The target is a D-alanyl-D-alanine carboxypeptidase from Thiotrichales.

Target sequence: MVKRPIYREASAQELVNAGKDFFDRDLYLEKQTHQAWLKLKEQASKDEVNLHIVSGFRSYDYQQNIINRKLANGQSIEQIFKVNALVGESEHHTGCAIDFTTGDEQEVLTENFENTQAFKWLTGNAYKFGFVMSFPRDNIYGFIYEPWHWCFKK

Starting minibinder sequence: QRRREIRIEVRLGGGSRVIDVEVDLKELDDGPDRALTFVYSVRLDDREYHILIDIYALKGGRVLVIVTVFSKKSVKRTAFTVN

Backbone model:
């Protein structure tokens, strides 16, 4: 099993505001990733597939804040690290990773996304726009299967 | 009104547990993440489970609950809404 990679945090100059995510939070993406997303979304819409973004760029500070809140809730450092990526261990730090949803709240960030028409469409089309699924079943990093998580490769 | 108790049934291998979570809806809706996270550790039948409960604000005072159960062998996630 390969050691988990450490991802570089995108700088503010590399990022653009992409509006709001599915939970109405400010959304940032790496500049080329943003352009690729717009093209992918347009083509998906023409194919009658509606795609929305649950999550884009996550700063190191964002990840640290998640960890800090869990510590404040009485979880030990060891327990937190069993269930969370460490700062630097999220592909979202690059601004090139996107968590997709159809808008159906019951599939958000779960394996049920695999059963959607959006997932079928992404499997056949996402590569045309530079997106690959980073964590397929039995991935070399030992991460869980994440059918919602796709990353733009330059 | 601003605080809601959410009853969450979590399946853990050979059994289940009910977790009641109190949510401050104003804190949830006004927070920078529009989300709250709760973590539990449960030991059942000599197995240790870690349970992550993420709660997200939705329109109309609804919430989306995502439950992640970590065990030695597997990770399972479920999602549901609470009105």
């Amino acid at each position: 099993m390969v050691k988990r990679p450490i991802y570089r945090e995108a700088s503010a100059q590399e990022l653009v505001n992409a509006g709001k995510d599915f939970f109405d939070r400010d959304l940032y993406l790496e500049k080329q990733t943003h352009q690729a997303w717009l093209k992918l979304k347009e083509q998906a819409s023409k194919d009658e597939v509606n795609l929305h973004i649950v999550s884009g760029f996550r700063s190191y500070d964002y990840q640290q804040n998640i960890i800090n809140r869990k510590l404040a809730n009485g979880q030990s450092i060891e327990q937190i690290f069993k269930v969370n990526a460490l700062v630097g261990e999220s592909e979202h730090h690059t601004g090139c990773a996107i968590d997709f949803t159809t808008g159906d709240e019951q599939e958000v960030l779960t394996e049920n996304f695999e059963n959607t028409q959006a997932f079928k469409w992404l499997t056949g089309n996402a590569y045309k726009f530079g997106f690959v699924m980073s964590f397929p079943r039995d991935n070399i990093y030992g991460f869980i299967y994440e059918p919602w998580h796709w990353c733009f490769k330059k | 009104q601003r605080r809601r108790e959410i009853r969450i049934e979590v399946r853990l291998g050979g059994g289940s547990r009910v977790i009641d979570v109190e949510v401050d809806l104003k804190e949830l809706d006004d927070g920078p993440d529009r989300a709250l996270t709760f973590v539990y550790s449960v030991r059942l039948d000599d197995r240790e489970y870690h349970i992550l409960i993420d709660i997200y604000a939705l329109k109309g005072g609804r919430v989306l609950v995502i439950v992640t159960v970590f065990s030695k062998k597997s990770v399972k996630r479920t999602a549901f809404t609470v009105n």

All structures and effects on binding described here are inferred by computation, and none has been observed experimentally.

## Variant 1: D20N

Binder D20, on strand 2, makes no steady contact with the target. Should D20N be made, recognition is predicted to continue essentially unaltered. N20 is equally uninvolved, which probably explains why the charge is dispensable, although a few contacts shift elsewhere. The starting design remains the template, meaning the best design so far, on which the next variant is built.

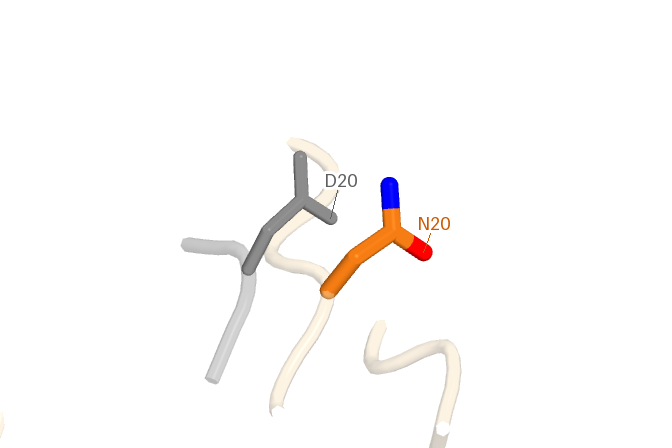
D20N, with the old side chain gray and the new one orange; target residues, blue in these close-ups, are too distant to appear here. Here and below, any dashes link polar atoms that lie close in one sampled model; only those that persist from model to model count as bonds in the text.

## Variant 2: D33L

Binder loop residue D33 packs against target Y62 and forms a salt bridge with target R69. According to the prediction, D33L makes the binder worse at holding the target. Leucine still meets Y62, and its backbone hydrogen-bonds to target R25, but it cannot pair with R69. The lost salt bridge is the likely cost, and D33 is kept.

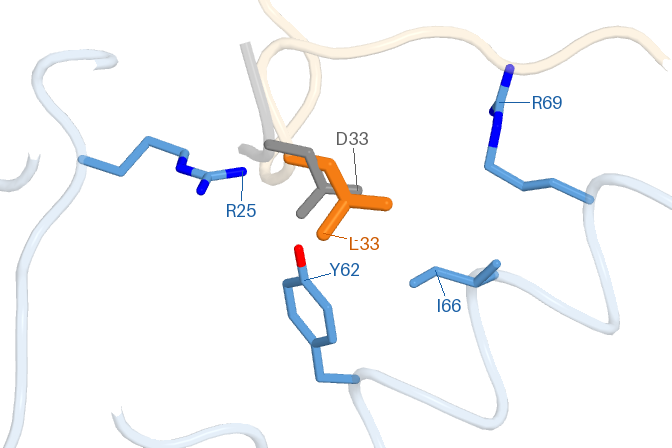
D33L with target R25, Y62, I66 and R69.

## Variant 3: R34H+L58M+V75L

In the binder, R34 hydrogen-bonds to the backbone of target F23, L58 lies against target F23 and E105, and V75 contacts target I144. This variant's affinity probably sinks far below the template's. No reliable placement on the target emerges, so new contacts cannot be described or the loss assigned to one replacement. The set is dropped.

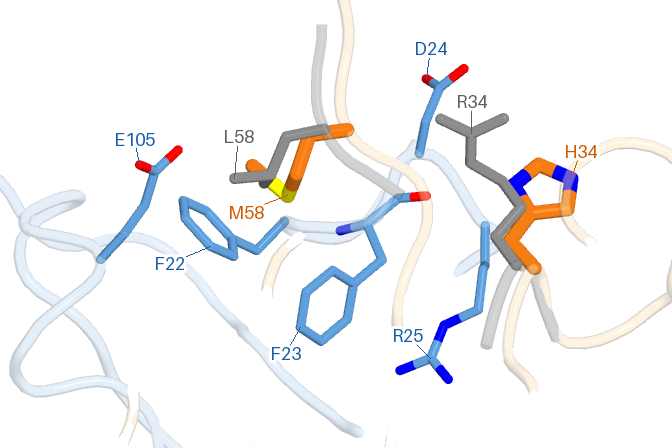
R34H and L58M with target F22, F23, D24, R25 and E105.

## Variant 4: R34A

This replacement shortens binder R34, the loop residue bonded to the target's F23 backbone. Modelled binding trails that of the template. Alanine only grazes target R25, and a new salt bridge between binder K59 and target D24 does not make up the difference. Arginine's reach and hydrogen-bond donors probably suit this site, and R34 stays.

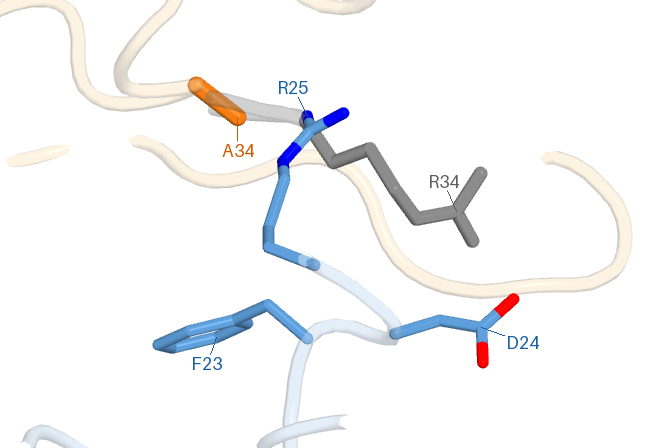
R34A with target F23, D24 and R25.

## Variant 5: D33E+R34Y+R77A

Binder D33 contacts target Y62 and R69, and binder R34 bonds to the target backbone at F23. Binder R77, on strand 6, hydrogen-bonds to the backbone of target L109 and rests against target T110. The predicted outlook for binding is strongly negative. The bound arrangement is too uncertain to interpret, though removing both arginines' hydrogen bonds is a plausible cause. The template is unchanged.

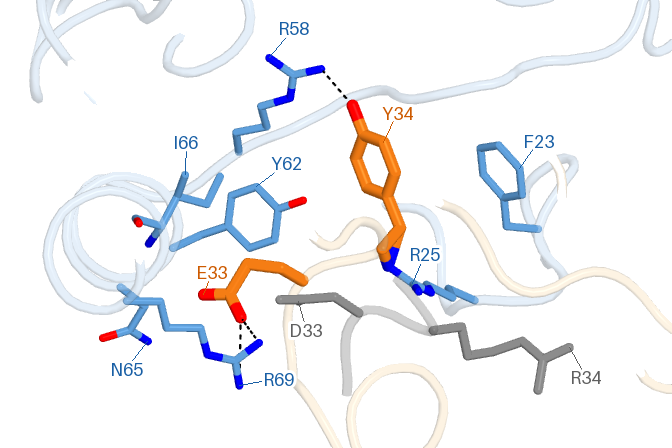
D33E and R34Y with nearby target residues, including F23, R25, Y62 and R69.

## Variant 6: R7K+A35M+T37D

Binder R7 and A35 have no lasting target contacts, while T37, on strand 3, packs against target K70. For this variant, binding is expected to be stronger than the template's. D37 keeps that packing and adds a salt bridge to K70, whereas binder K7 and M35 stay out of steady contact. Charge pairing is the most apparent explanation, though D37 is not tested alone. All three replacements enter the template.

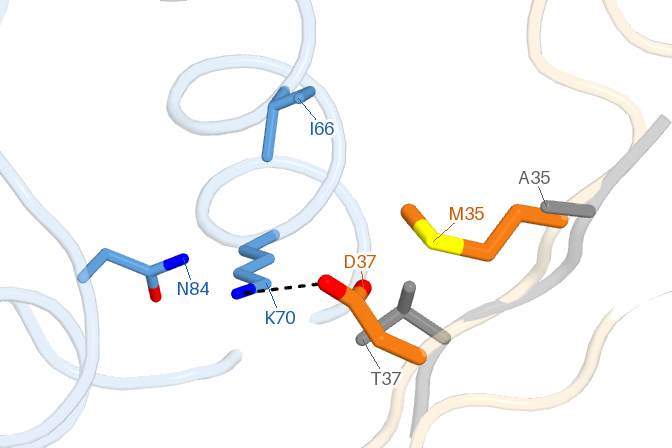
T37D and A35M with target I66, K70 and N84.

## Variant 7: I8V

Binder I8, on strand 1, does not engage the target. With I8V, recognition should continue much as before, according to the model. V8 also makes no contact, so losing a methyl group here probably matters little. Binder Y56 picks up packing on target L109 without evident benefit, and I8 is retained.

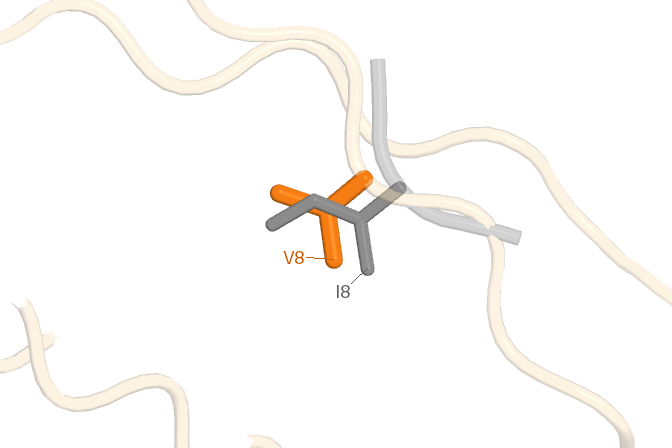
I8V, with no target residue near enough to be drawn.

## Variant 8: V39Y+R62E+R77Y

In the template, binder V39 contacts target Q75, Q79 and V83, and binder R62 forms a salt bridge with target E105. Binder R77 bonds to the target's L109 backbone and packs against L109 and I144. The prediction makes this variant much worse at holding the target, and yields no dependable bound structure. An acid facing E105 could be repelled, and either tyrosine could be too bulky, but these effects cannot be separated. None is adopted.

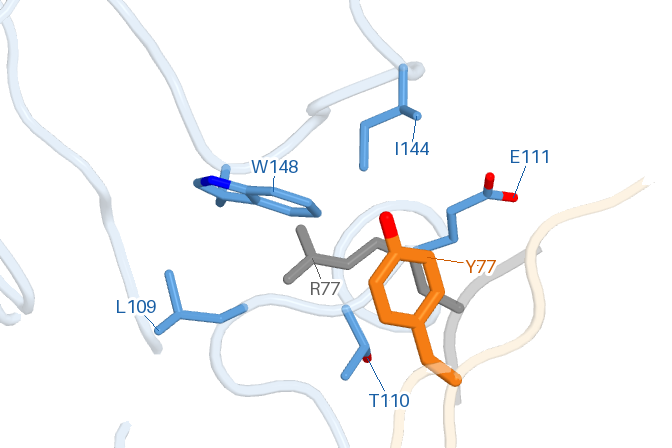
R77Y with target L109, T110, E111, I144 and W148.

## Variant 9: V39A+H50K+L52S

Binder V39 lies against target Q75, Q79 and V83, while on binder strand 4, H50 contacts target K82 and L52 contacts target V83. The variant's affinity probably rises above the template's. A39 now packs on target G74 and Q75, K50 on target Q79, and S52 hydrogen-bonds to Q75. Binder D37 trades its packing on target K70 for packing and a salt bridge with target R69, and its backbone bonds to target N73. Smaller side chains at 39 and 52 may let the sheet settle better against this polar surface. The three replacements are carried forward together.

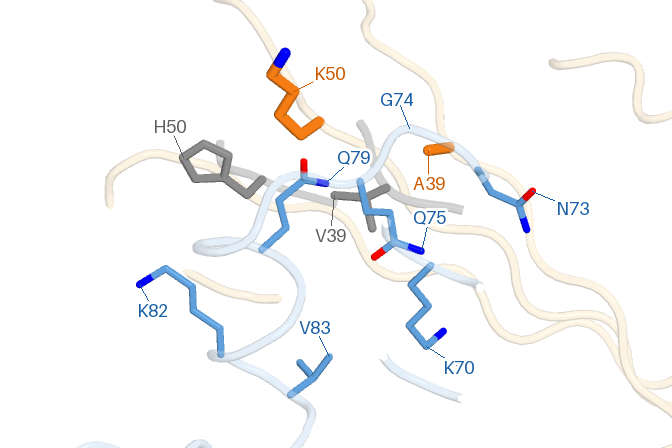
V39A and H50K with nearby target residues, including G74, Q75, Q79 and K82.

## Variant 10: I51V+L64M+A79I

Binder I51 brushes target Q79, binder L64 sits against target F23, E105 and V108, and binder A79 contacts target Q106. Computed binding falls far behind that of the template. V51 has no steady contact, M64 reaches target F22 as well, and I79 moves onto target V108 and T110. Binder R77 loses its packing on target L109, suggesting that the added bulk disturbs the fit nearby. The variant is set aside.

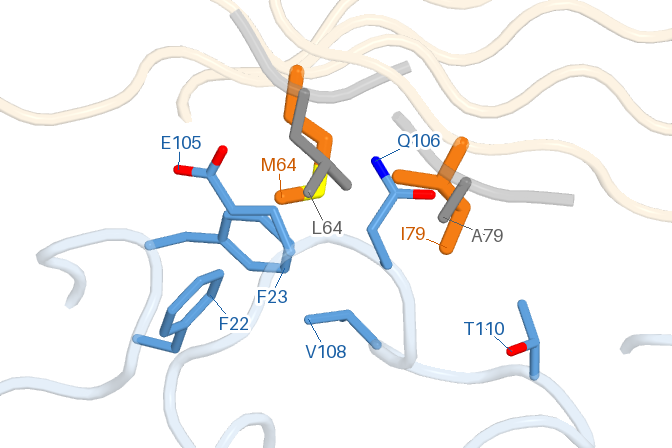
L64M and A79I with target F22, F23, E105, Q106, V108 and T110.

## Variant 11: R77L

Binder R77 both packs against target L109 and hydrogen-bonds to its backbone. The outlook for R77L binding is likely to be strongly negative. Leucine cannot make that bond and only skims target V83, L109, T110 and I144. In this setting, the loss probably comes from giving up a polar anchor with no firm packing in return. R77 remains in the template.

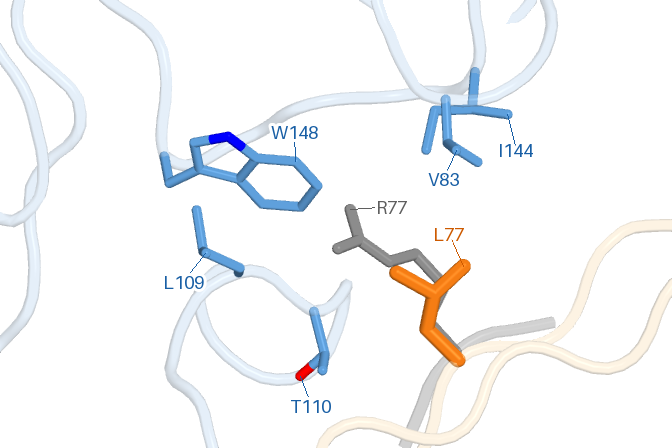
R77L with target V83, L109, T110, I144 and W148.

## Variant 12: G31Q

Binder G31 lies in a loop and has no persistent target contact. For G31Q, binding is expected to be stronger than the template's. Glutamine makes only a glancing contact with target R69, and binder L58 no longer packs on target E105, so the contacts do not explain the gain. Replacing a flexible glycine may steady the loop that carries binder D33 and R34. Q31 joins the template.

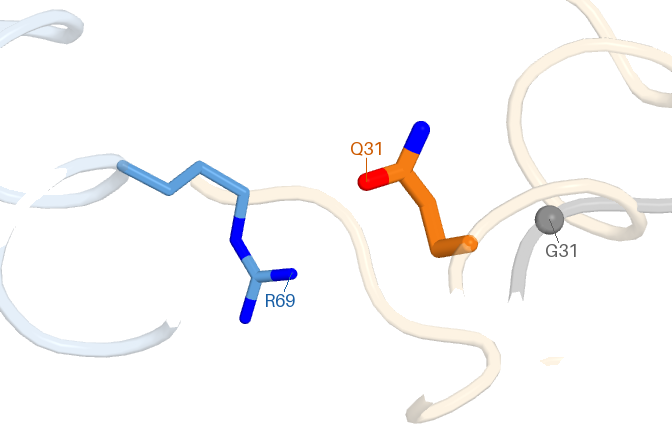
G31Q with target R69.

## Variant 13: V65A+V75I+R77L

Binder V65 has no steady target contact, V75 rests on target I144, and R77 bonds to and packs against target L109. Should these replacements be made, recognition is predicted to deteriorate. A65 stays out of contact, I75 adds target K82, and L77 packs on target T110 and I144 without the backbone bond. Binder F70 also leaves target K82 and V83. The drop is milder than with R77L alone, perhaps because leucine now packs more firmly, though the templates also differ. The set is not kept.

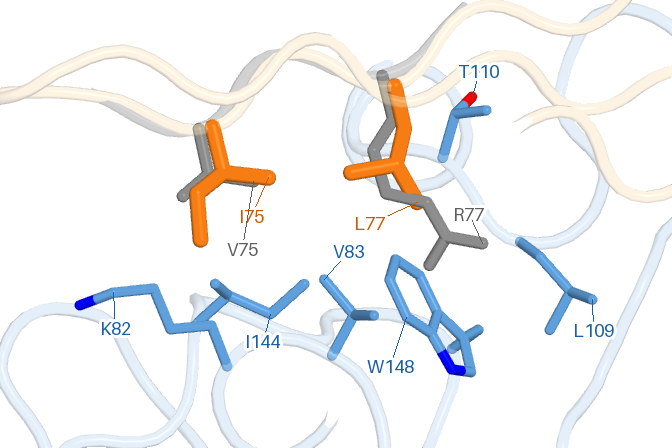
R77L and V75I with nearby target residues, including K82, L109, T110 and I144.

## Variant 14: P32E+I51T+L58E

Binder P32 and I51 lightly touch target R25 and Q79, respectively, while binder L58 packs on target F23. According to the prediction, the combination holds the target less well. E32 meets target Y62, T51 has no steady contact, and E58 only grazes target F22 and F23. Binder S52 also loses its hydrogen bond to target Q75. A carboxylate probably suits this aromatic patch poorly, although removing proline could also loosen the binder loop. The template stands.

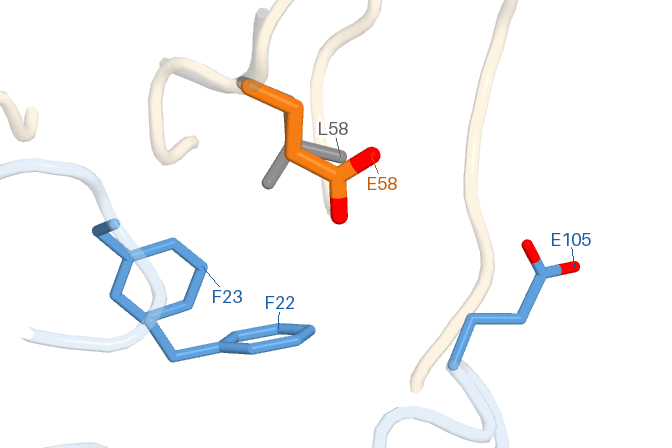
L58E with target F22, F23 and E105.

## Variant 15: D37N+F70Q+R77L

Binder D37 forms salt bridges with target R69 and K70, binder F70 packs against target Q79, K82 and V83, and binder R77 bonds to the target's L109 backbone. This variant's affinity probably stays level with the template's. N37 exchanges the salt bridges for side-chain hydrogen bonds to target N73 and Q75, Q70 retains only target Q79, and L77 packs on target T110 and I144. The new bonds and packing may offset the losses, so the cost of R77L appears to depend on its surroundings. The template is retained.

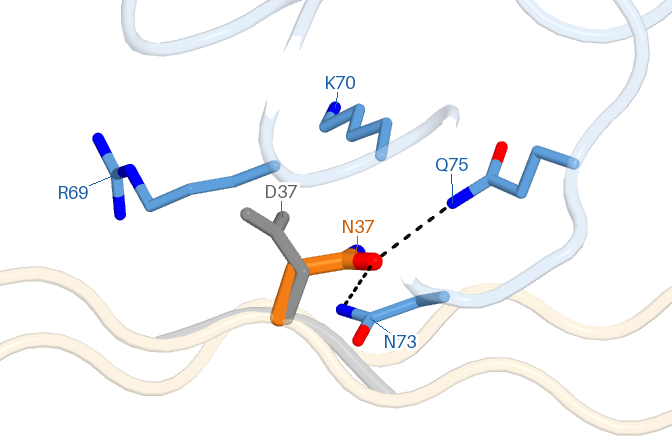
D37N with target R69, K70, N73 and Q75.

## Variant 16: Y56F+L64M+A79L

Binder Y56 contacts target F23, binder L64 contacts target F23, E105 and V108, and binder A79 contacts target Q106. Predicted binding trails the template's by a wide margin. F56 stays on F23, M64 adds target F22, and L79 adds target V108 and T110, while binder R77 again loses its packing on target L109. As in variant 10, methionine at 64 with a larger residue at 79 may crowd the interface, though neither is tested alone. These replacements are discarded.

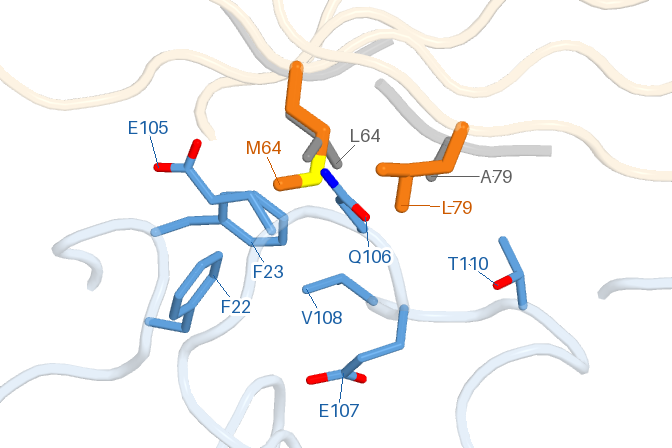
L64M and A79L with nearby target residues, including F22, F23, Q106, V108 and T110.

## Variant 17: V75K

Binder V75, on strand 6, packs against target I144. The modelled outlook for V75K binding is negative. Lysine keeps the I144 contact and adds a hydrogen bond to the backbone of target K82, so no lost contact explains the result. Holding a charge beside a hydrophobic residue, or giving up valine's preference for strands, may cost more than the bond returns. V75 is kept.

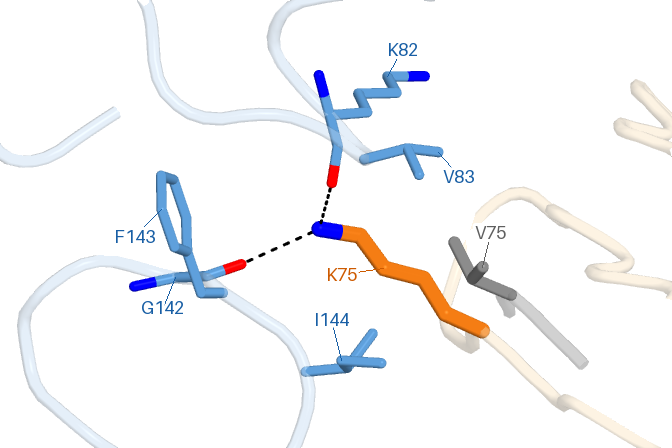
V75K with target K82, V83, G142, F143 and I144.

## Final design and target preferences

The best design overall is variant 12, which carries R7K+G31Q+A35M+T37D+V39A+H50K+L52S. It is predicted to bind far better than the starting design, with a confidently modelled interface.

Final sequence: QRRREIKIEVRLGGGSRVIDVEVDLKELDDQPDRMLDFAYSVRLDDREYKISIDIYALKGGRVLVIVTVFSKKSVKRTAFTVN

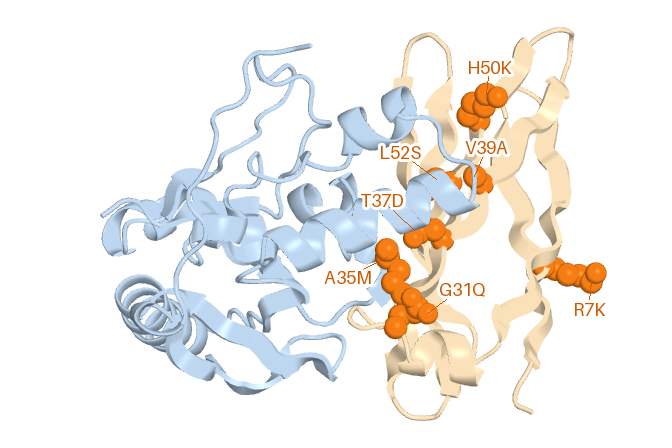
The final complex, with the target pale blue, the binder pale orange and side chains that differ from the start as orange spheres.

The predictions favor polar and acidic binder residues opposite the target's basic helical surface. Binder D33 pairs with target R69, D37 with R69 and K70, and D54 with K70, although asparagine at 37 is tolerated in one combination. Beside target G74, Q75 and Q79, they favor the binder set of small A39, hydrogen-bonding S52 and long K50. In the binder loop, glutamine is preferred to glycine at 31.

Arginine is favored at binder positions 34 and 77, where it reaches the target backbone at F23 and L109, and binder R62 complements target E105. The remaining interface relies largely on hydrophobic packing: binder Y56, L58 and L64 on target F23, binder I66 on target L109, binder F70 on target V83 and its neighbors, and binder V75 on target I144. Binder A79 is best left small against target Q106.

The predictions argue against leucine at binder position 33, alanine at 34, lysine at 75 and, without compensating changes, leucine at 77. On the weaker evidence of combined replacements, they also disfavor acids at 58 or 62 and methionine at 64 together with a bulky residue at 79, even where that bulk adds contacts.